# Side chain by side chain: a nanobody against a blue light sensor protein

The target was a blue light sensor protein from Alphaproteobacteria, or possibly one domain of it: MKQLIYCSRPFGFDRATLAGILVEARRNNLRDDITGALVCRHDLYIQLIEGPEAEIDALYARIADDNRHCEVRLILSNDVSERMFPEWQMLDDEMPTITWSPEEVADGAIERTTPAALYAMFEQVASRARARPAPAT

The starting binder was a nanobody of 118 residues: QVQLVESGGGLVQAGGSLRLSCAASGSTFIINVEGWYRQAPGKERELVAAITSTGRFTYYADSVKGRFTISRDNAKNTVYLQMNSLKPEDTAVYYCAADNVGAGETYWGQGTQVTVSS

Structure prediction before any mutation:
């Protein structure tokens, strides 16, 4: 099973655009046996996706070709035996677990963060999500 | 607060091995990632290896893959770097680092010298 972490900067971002992206992502991910999470800080999306290798590779290729995103950058690729987000087609982290301010992100805080640190960040997001009831869909 | 103390550095001939240890004390429950950096004179500090506190993810720089192994002993709050097949270019001061990812904080040890003679 394959797991990717990547970041991107979507064009034209407001809350409605994000909500539409999440609805589409969750539908497609359910179809393709993909789970994951999205962390949005300022105008930067950081995403973890995990699932069958063929479906993960196809999804990442579509994201990299999507004109609605720029600065798509793969952070890590990992082979895993267990999912980090088994209950979520795409968890939206509504509670900030990252302390980076918008100014720190603009000043390159994400670029200075190592792959291990980003992996650990998603582990914290997953742990917090397991500790609370899932919202009604 | 977290304190990190490195040990195990020294002088070794090329092809030899060393094991570095990093003992953590204080509020260690806040640490999510531990790793080793190195800095040779006149060069920038570079990440050598890292491990998440869960052990689910390890990272190695390309220059050390297959020769170095990072591991942790949770009972001792200690992270190890096993360095095999050492080369003169591995000569540097090695620093233990620990990250509190949630707070964006990094704690550093004092460094330990590793010198690999030809």

The site centred on a helix of the target running through P115 to Q124, with a strand and loops alongside. From the nanobody's CDR2 loop, F57 lay against both strand and helix, T54 hydrogen-bonded to target E123, and R56 rested on target Y119. V33 in CDR1 and V101 in CDR3 also met the helix, while framework L47 touched target T114. Numbering is sequential along each chain and follows no antibody scheme.

All structures and binding outcomes here were computed by a model, and none was measured. Each variant was compared with the template, meaning the best design up to that point, and a replacement was kept only if it ranked better.

## 1. V33Y

Replacing V33 in CDR1 with tyrosine caused a large predicted loss. The valine had nestled against target A116 and A117, but with tyrosine the nanobody could not be placed reliably. Alanines let a partner come close to the helix backbone, which probably left no room for a ring.

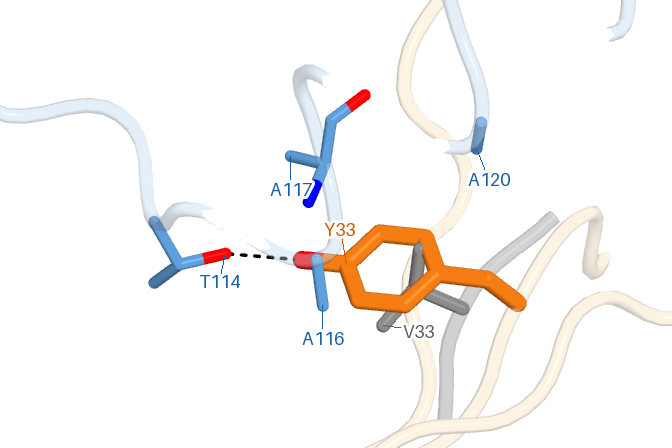
V33Y is shown near target T114, A116, A117 and A120, with the old side chain gray, the new one orange and the target's residues blue. These views use one predicted model apiece and draw its polar contacts as dashes; the description keeps to bonds found in a majority of the models.

## 2. R56F

R56F, in CDR2, left the ranking about where it was. Arginine had lain against target Y119, with its positive charge near that of target R130. Phenylalanine removed this possible repulsion but only grazed target Y119 and E123, so the effects may have cancelled.

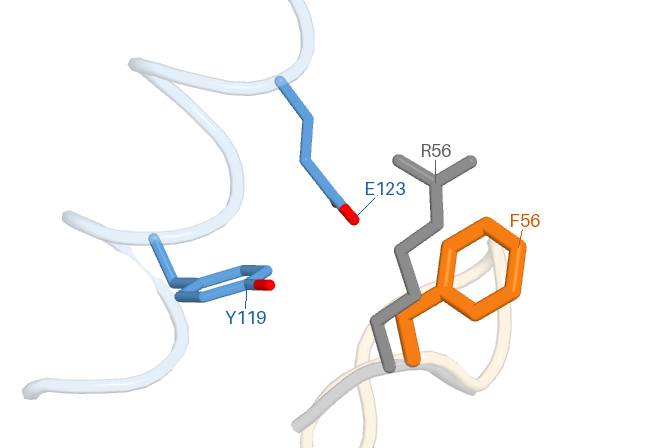
R56F is shown beside target Y119 and E123.

## 3. G104D

With G104D in CDR3, predicted affinity hardly moved. Glycine had brushed target T99, whereas aspartate brought a negative charge near the target's own E104. Binder G102 also lost its backbone hydrogen bond to target T99, an early suggestion that this bond was dispensable.

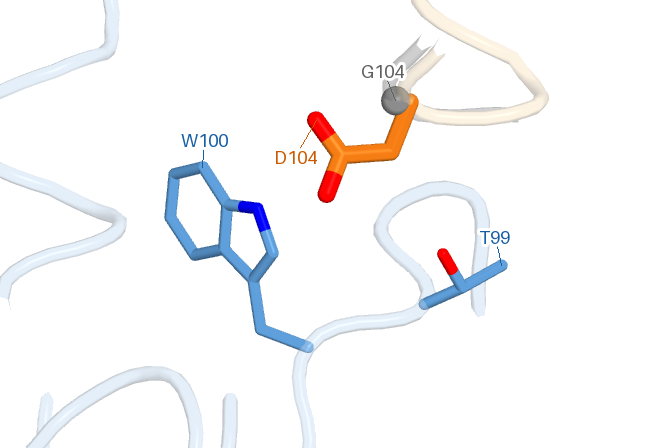
G104D appears with target T99 and W100.

## 4. D99R

The CDR3 replacement D99R ranked far worse. Aspartate had made only glancing contact with target A117, yet the arginine variant had no trustworthy binding arrangement. A long, positive side chain may have been hard to accommodate so near the helix, although size and charge could not be separated.

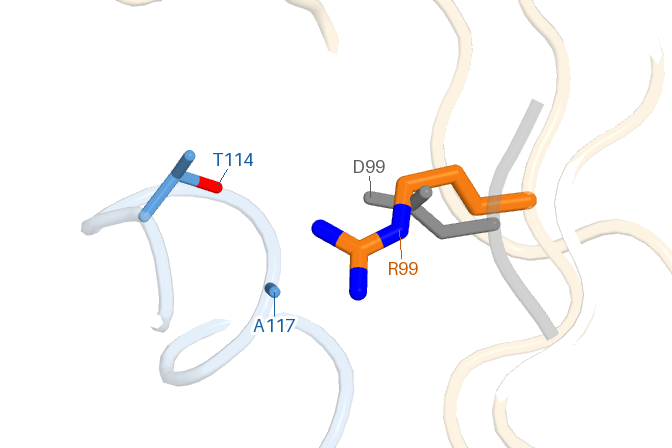
D99R is drawn with target T114 and A117.

## 5. T52Y

The modelled interaction got weaker when T52 in CDR2 became tyrosine. Threonine had sat lightly against target A116, Y119, A120 and E123. The ring pressed on Y119 and A120, and the nanobody shifted.

Binder Y37 gained a hydrogen bond to target T114, but binder F57 came away from target L76 and P115, and binder T54 no longer packed against target E123. The added bulk seems to have won local contact at the expense of the rest of CDR2.

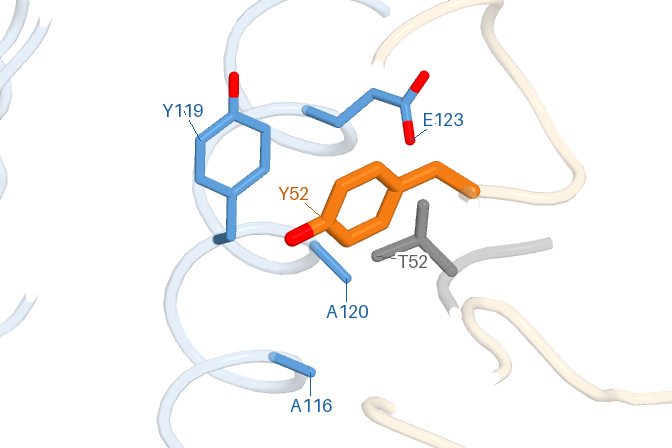
T52Y is shown among target A116, Y119, A120 and E123.

## 6. A50Y

A50Y, also in CDR2, was far inferior by the score. The alanine had just reached target A116, and with tyrosine no convincing complex emerged. A faint contact need not mean spare room: as at binder position 33, the ring probably crowded the helix.

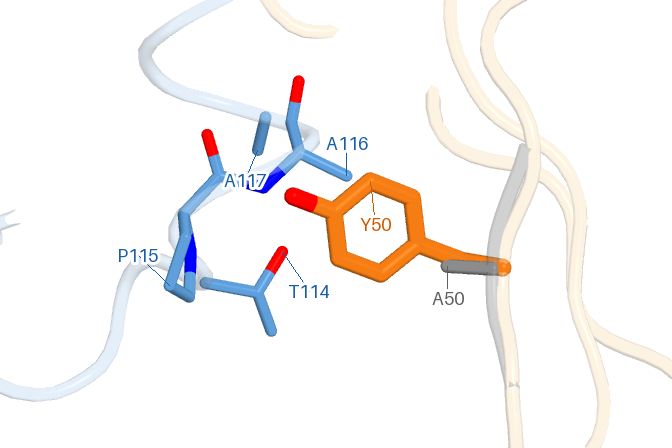
The A50Y variant is laid onto the earlier design's pose, beside target T114, P115, A116 and A117.

## 7. V101Y

Changing V101 in CDR3 to tyrosine made little difference to predicted affinity. Valine had covered target A117 and M121, while tyrosine lay further along the helix on A120, M121 and Q124. The nanobody moved, bringing its L47 onto target P115 and A116 and drawing its F57 off target L76 and P115. The trade appears to have been even.

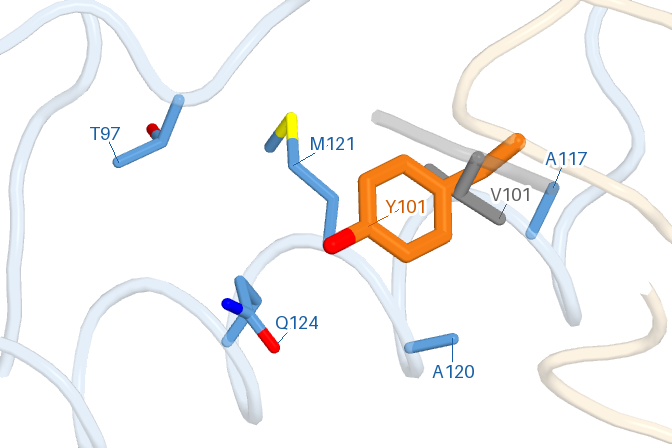
V101Y appears with target T97, A117, A120, M121 and Q124.

## 8. D99I

The D99I variant ranked level with the template. Isoleucine gave up aspartate's faint contact with target A117 and found no lasting partner on the target. The negative charge was evidently not essential at this CDR3 position, so the loss with D99R more likely arose from arginine's length or positive charge.

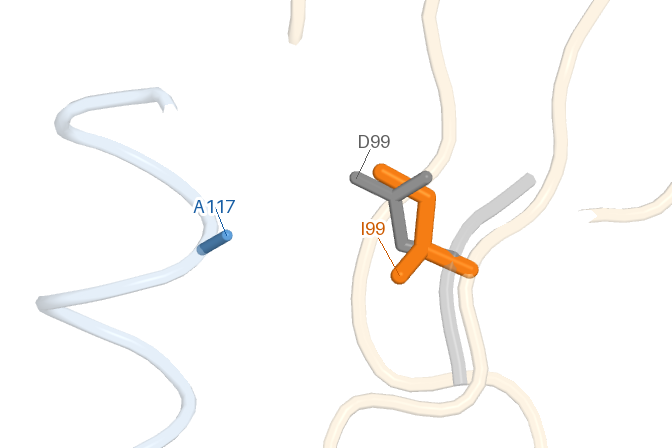
D99I is shown next to target A117.

## 9. R56Y

Predicted affinity decreased with R56Y in CDR2. Like phenylalanine before it, tyrosine only skimmed target Y119 and E123, where arginine had leaned firmly on Y119. Binder V101 lost contact with target M121, and binder G102 its bond to target T99, but both had happened without cost in other variants. The contacts did not explain why tyrosine fared worse than phenylalanine.

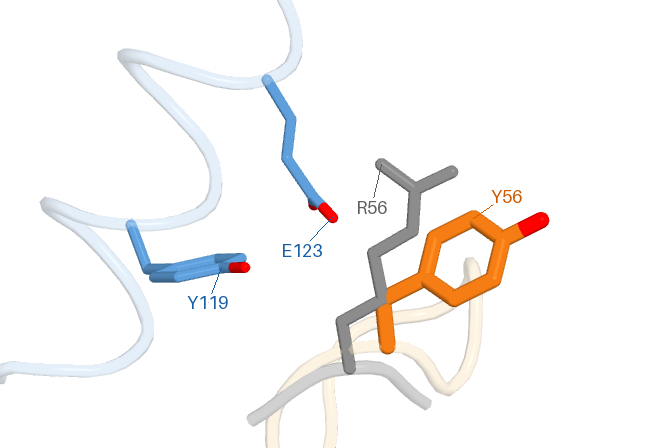
R56Y is drawn beside target Y119 and E123.

## 10. G102A

G102A in CDR3 brought neither a predicted gain nor a loss. The backbone hydrogen bond to target T99 disappeared, leaving alanine in light contact with target T97, T99 and Q124. A methyl group probably buried too little surface to matter.

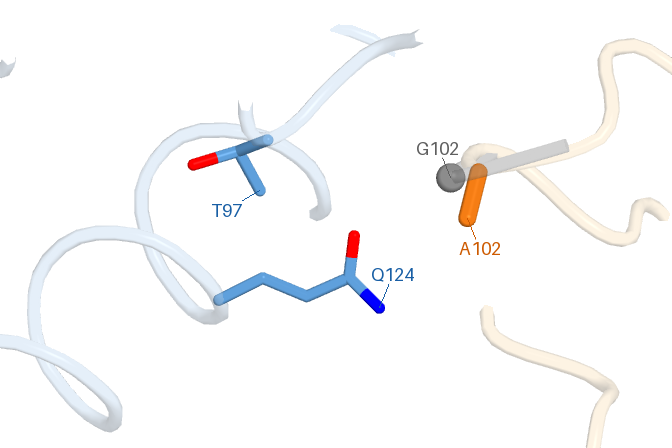
G102A appears with target T97 and Q124.

## 11. F57Y

Replacing F57 in CDR2 with tyrosine increased predicted affinity, and this variant became the template. The ring kept the same target partners: L76 and N78 on the strand, and P115, A116 and Y119 on the helix.

The differences lay around it. The backbone of binder R56 gained a hydrogen bond to target N78, binder T52 settled against target Y119, and binder V101 reached target A120, although binder G102 lost its bond to target T99. The added hydroxyl may have seated CDR2 more snugly while preserving the aromatic fit.

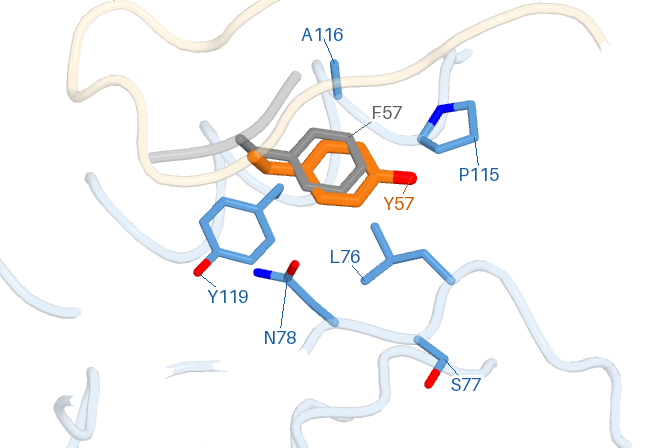
F57Y is shown with target L76, S77, N78, P115, A116 and Y119.

## 12. Y59P

Y59P in CDR2 ranked about the same as the new template. Tyrosine had made no persistent contact with the target. Proline just touched target A116, while binder L47 lost contact with target T114. The interface seemed to depend little on this tyrosine.

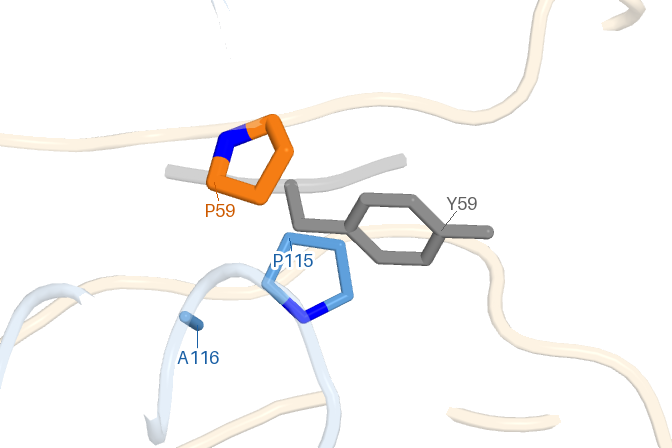
Y59P is drawn near target P115 and A116.

## 13. T52S

With T52S in CDR2, the modelled interaction became much weaker. Threonine had been packed against target Y119 in the template, and the serine variant could not be positioned with any certainty. Serine keeps the hydroxyl but lacks the methyl group, which may have filled a small gap or steadied the loop. Together with the earlier T52Y, this suggested a narrow tolerance for size.

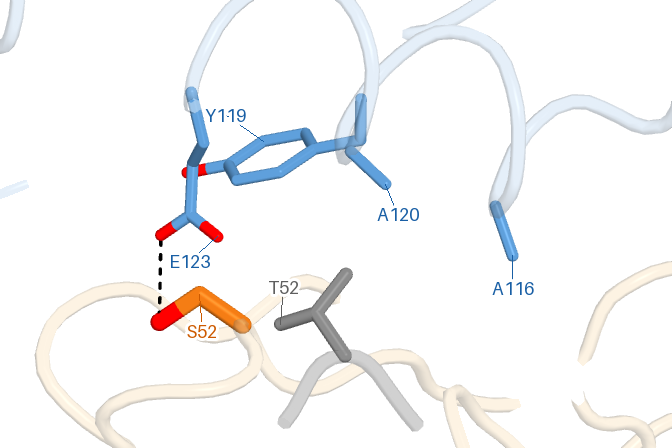
T52S appears among target A116, Y119, A120 and E123.

## 14. Y59L

Predicted affinity held steady with Y59L in CDR2. Unlike tyrosine, leucine engaged the target, at N78 and Y119, and the nanobody changed position. Binder Y37 gained a hydrogen bond to target T114, but binder R56 lost its bond to target N78, and binder L47 and T54 lost packing. The new contacts apparently only made up for the old.

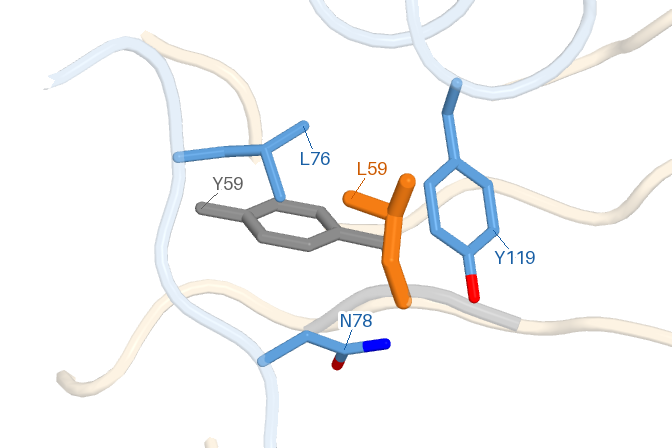
Y59L is shown with target L76, N78 and Y119, with the old binder laid onto the new pose.

## 15. G102L

The CDR3 replacement G102L was superior by the score and joined F57Y in the template. Glycine had only grazed target Q124, whereas leucine packed against both Q124 on the helix and T97 in a target loop. Its longer, nonpolar side chain probably filled space that alanine could not, and it did so without costing contacts elsewhere. Alanine had been tried before F57Y, however, so that comparison was indirect.

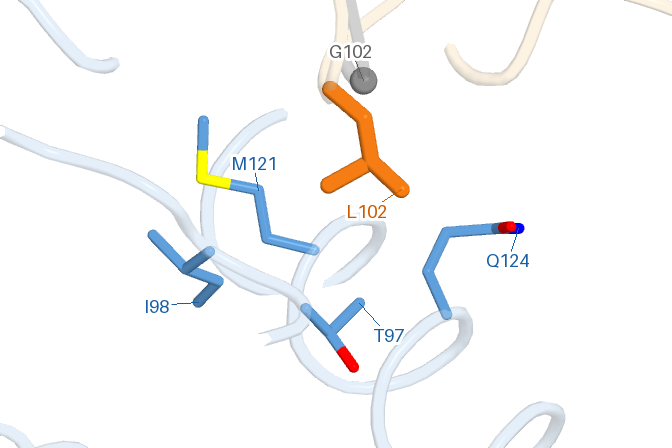
G102L is drawn with target T97, I98, M121 and Q124.

## 16. N32T

N32T in CDR1 sharply decreased predicted affinity and was not kept. Asparagine had lightly touched target A120 and Q124, and threonine packed more closely on Q124, so the contacts did not account for the loss. Asparagine may have supported a loop shape that suited a branched side chain poorly.

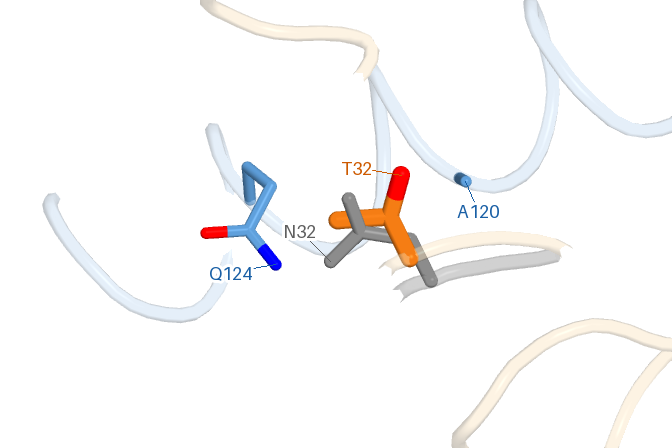
N32T is shown beside target A120 and Q124.

## The resulting design

The best design carried F57Y and G102L: QVQLVESGGGLVQAGGSLRLSCAASGSTFIINVEGWYRQAPGKERELVAAITSTGRYTYYADSVKGRFTISRDNAKNTVYLQMNSLKPEDTAVYYCAADNVLAGETYWGQGTQVTVSS

It ranked far better than the starting nanobody, and its interface was predicted with confidence. Binder R56, though unchanged, now formed a salt bridge with target E123 as well as its backbone hydrogen bond to target N78.

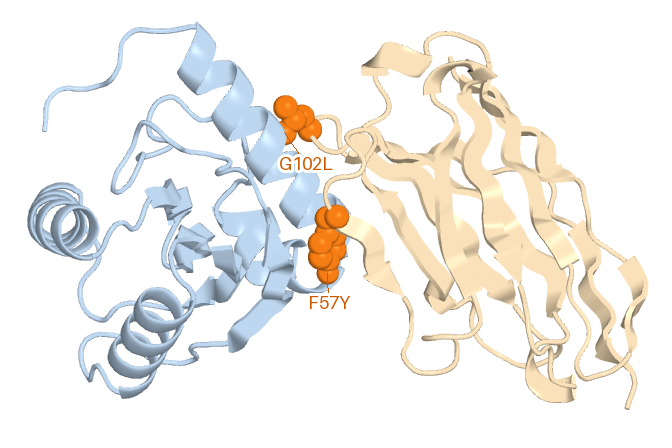
The whole final complex is shown with the target pale blue, the binder pale orange and the side chains changed by F57Y and G102L as orange spheres.

## What this target wants from a binder

The predictions favored a CDR2 that held the target's strand and helix together. An aromatic ring at binder position 57 spanned both, with tyrosine preferred to phenylalanine. Position 52 suited threonine, lying against target Y119, over either a smaller or a larger side chain. Binder T54 and R56 supplied polar partners for target E123, although T54 was never varied and phenylalanine was tolerated at 56.

In CDR3, the predictions favored nonpolar packing: leucine at 102 against target T97 and Q124, and valine at 101 over target A117, A120 and M121, where tyrosine offered no advantage. Binder positions 59 and 104 accepted the replacements tried, without a predicted gain.

Opposite target A116 and A117, the model preferred the binder's compact V33 and A50. The changes to avoid in the binder were tyrosine at 33, 50, 52 or 56, arginine at 99, serine at 52 and threonine at 32. Variants that shifted the nanobody at best broke even, while the predicted gains came from adding contact to the arrangement already in place.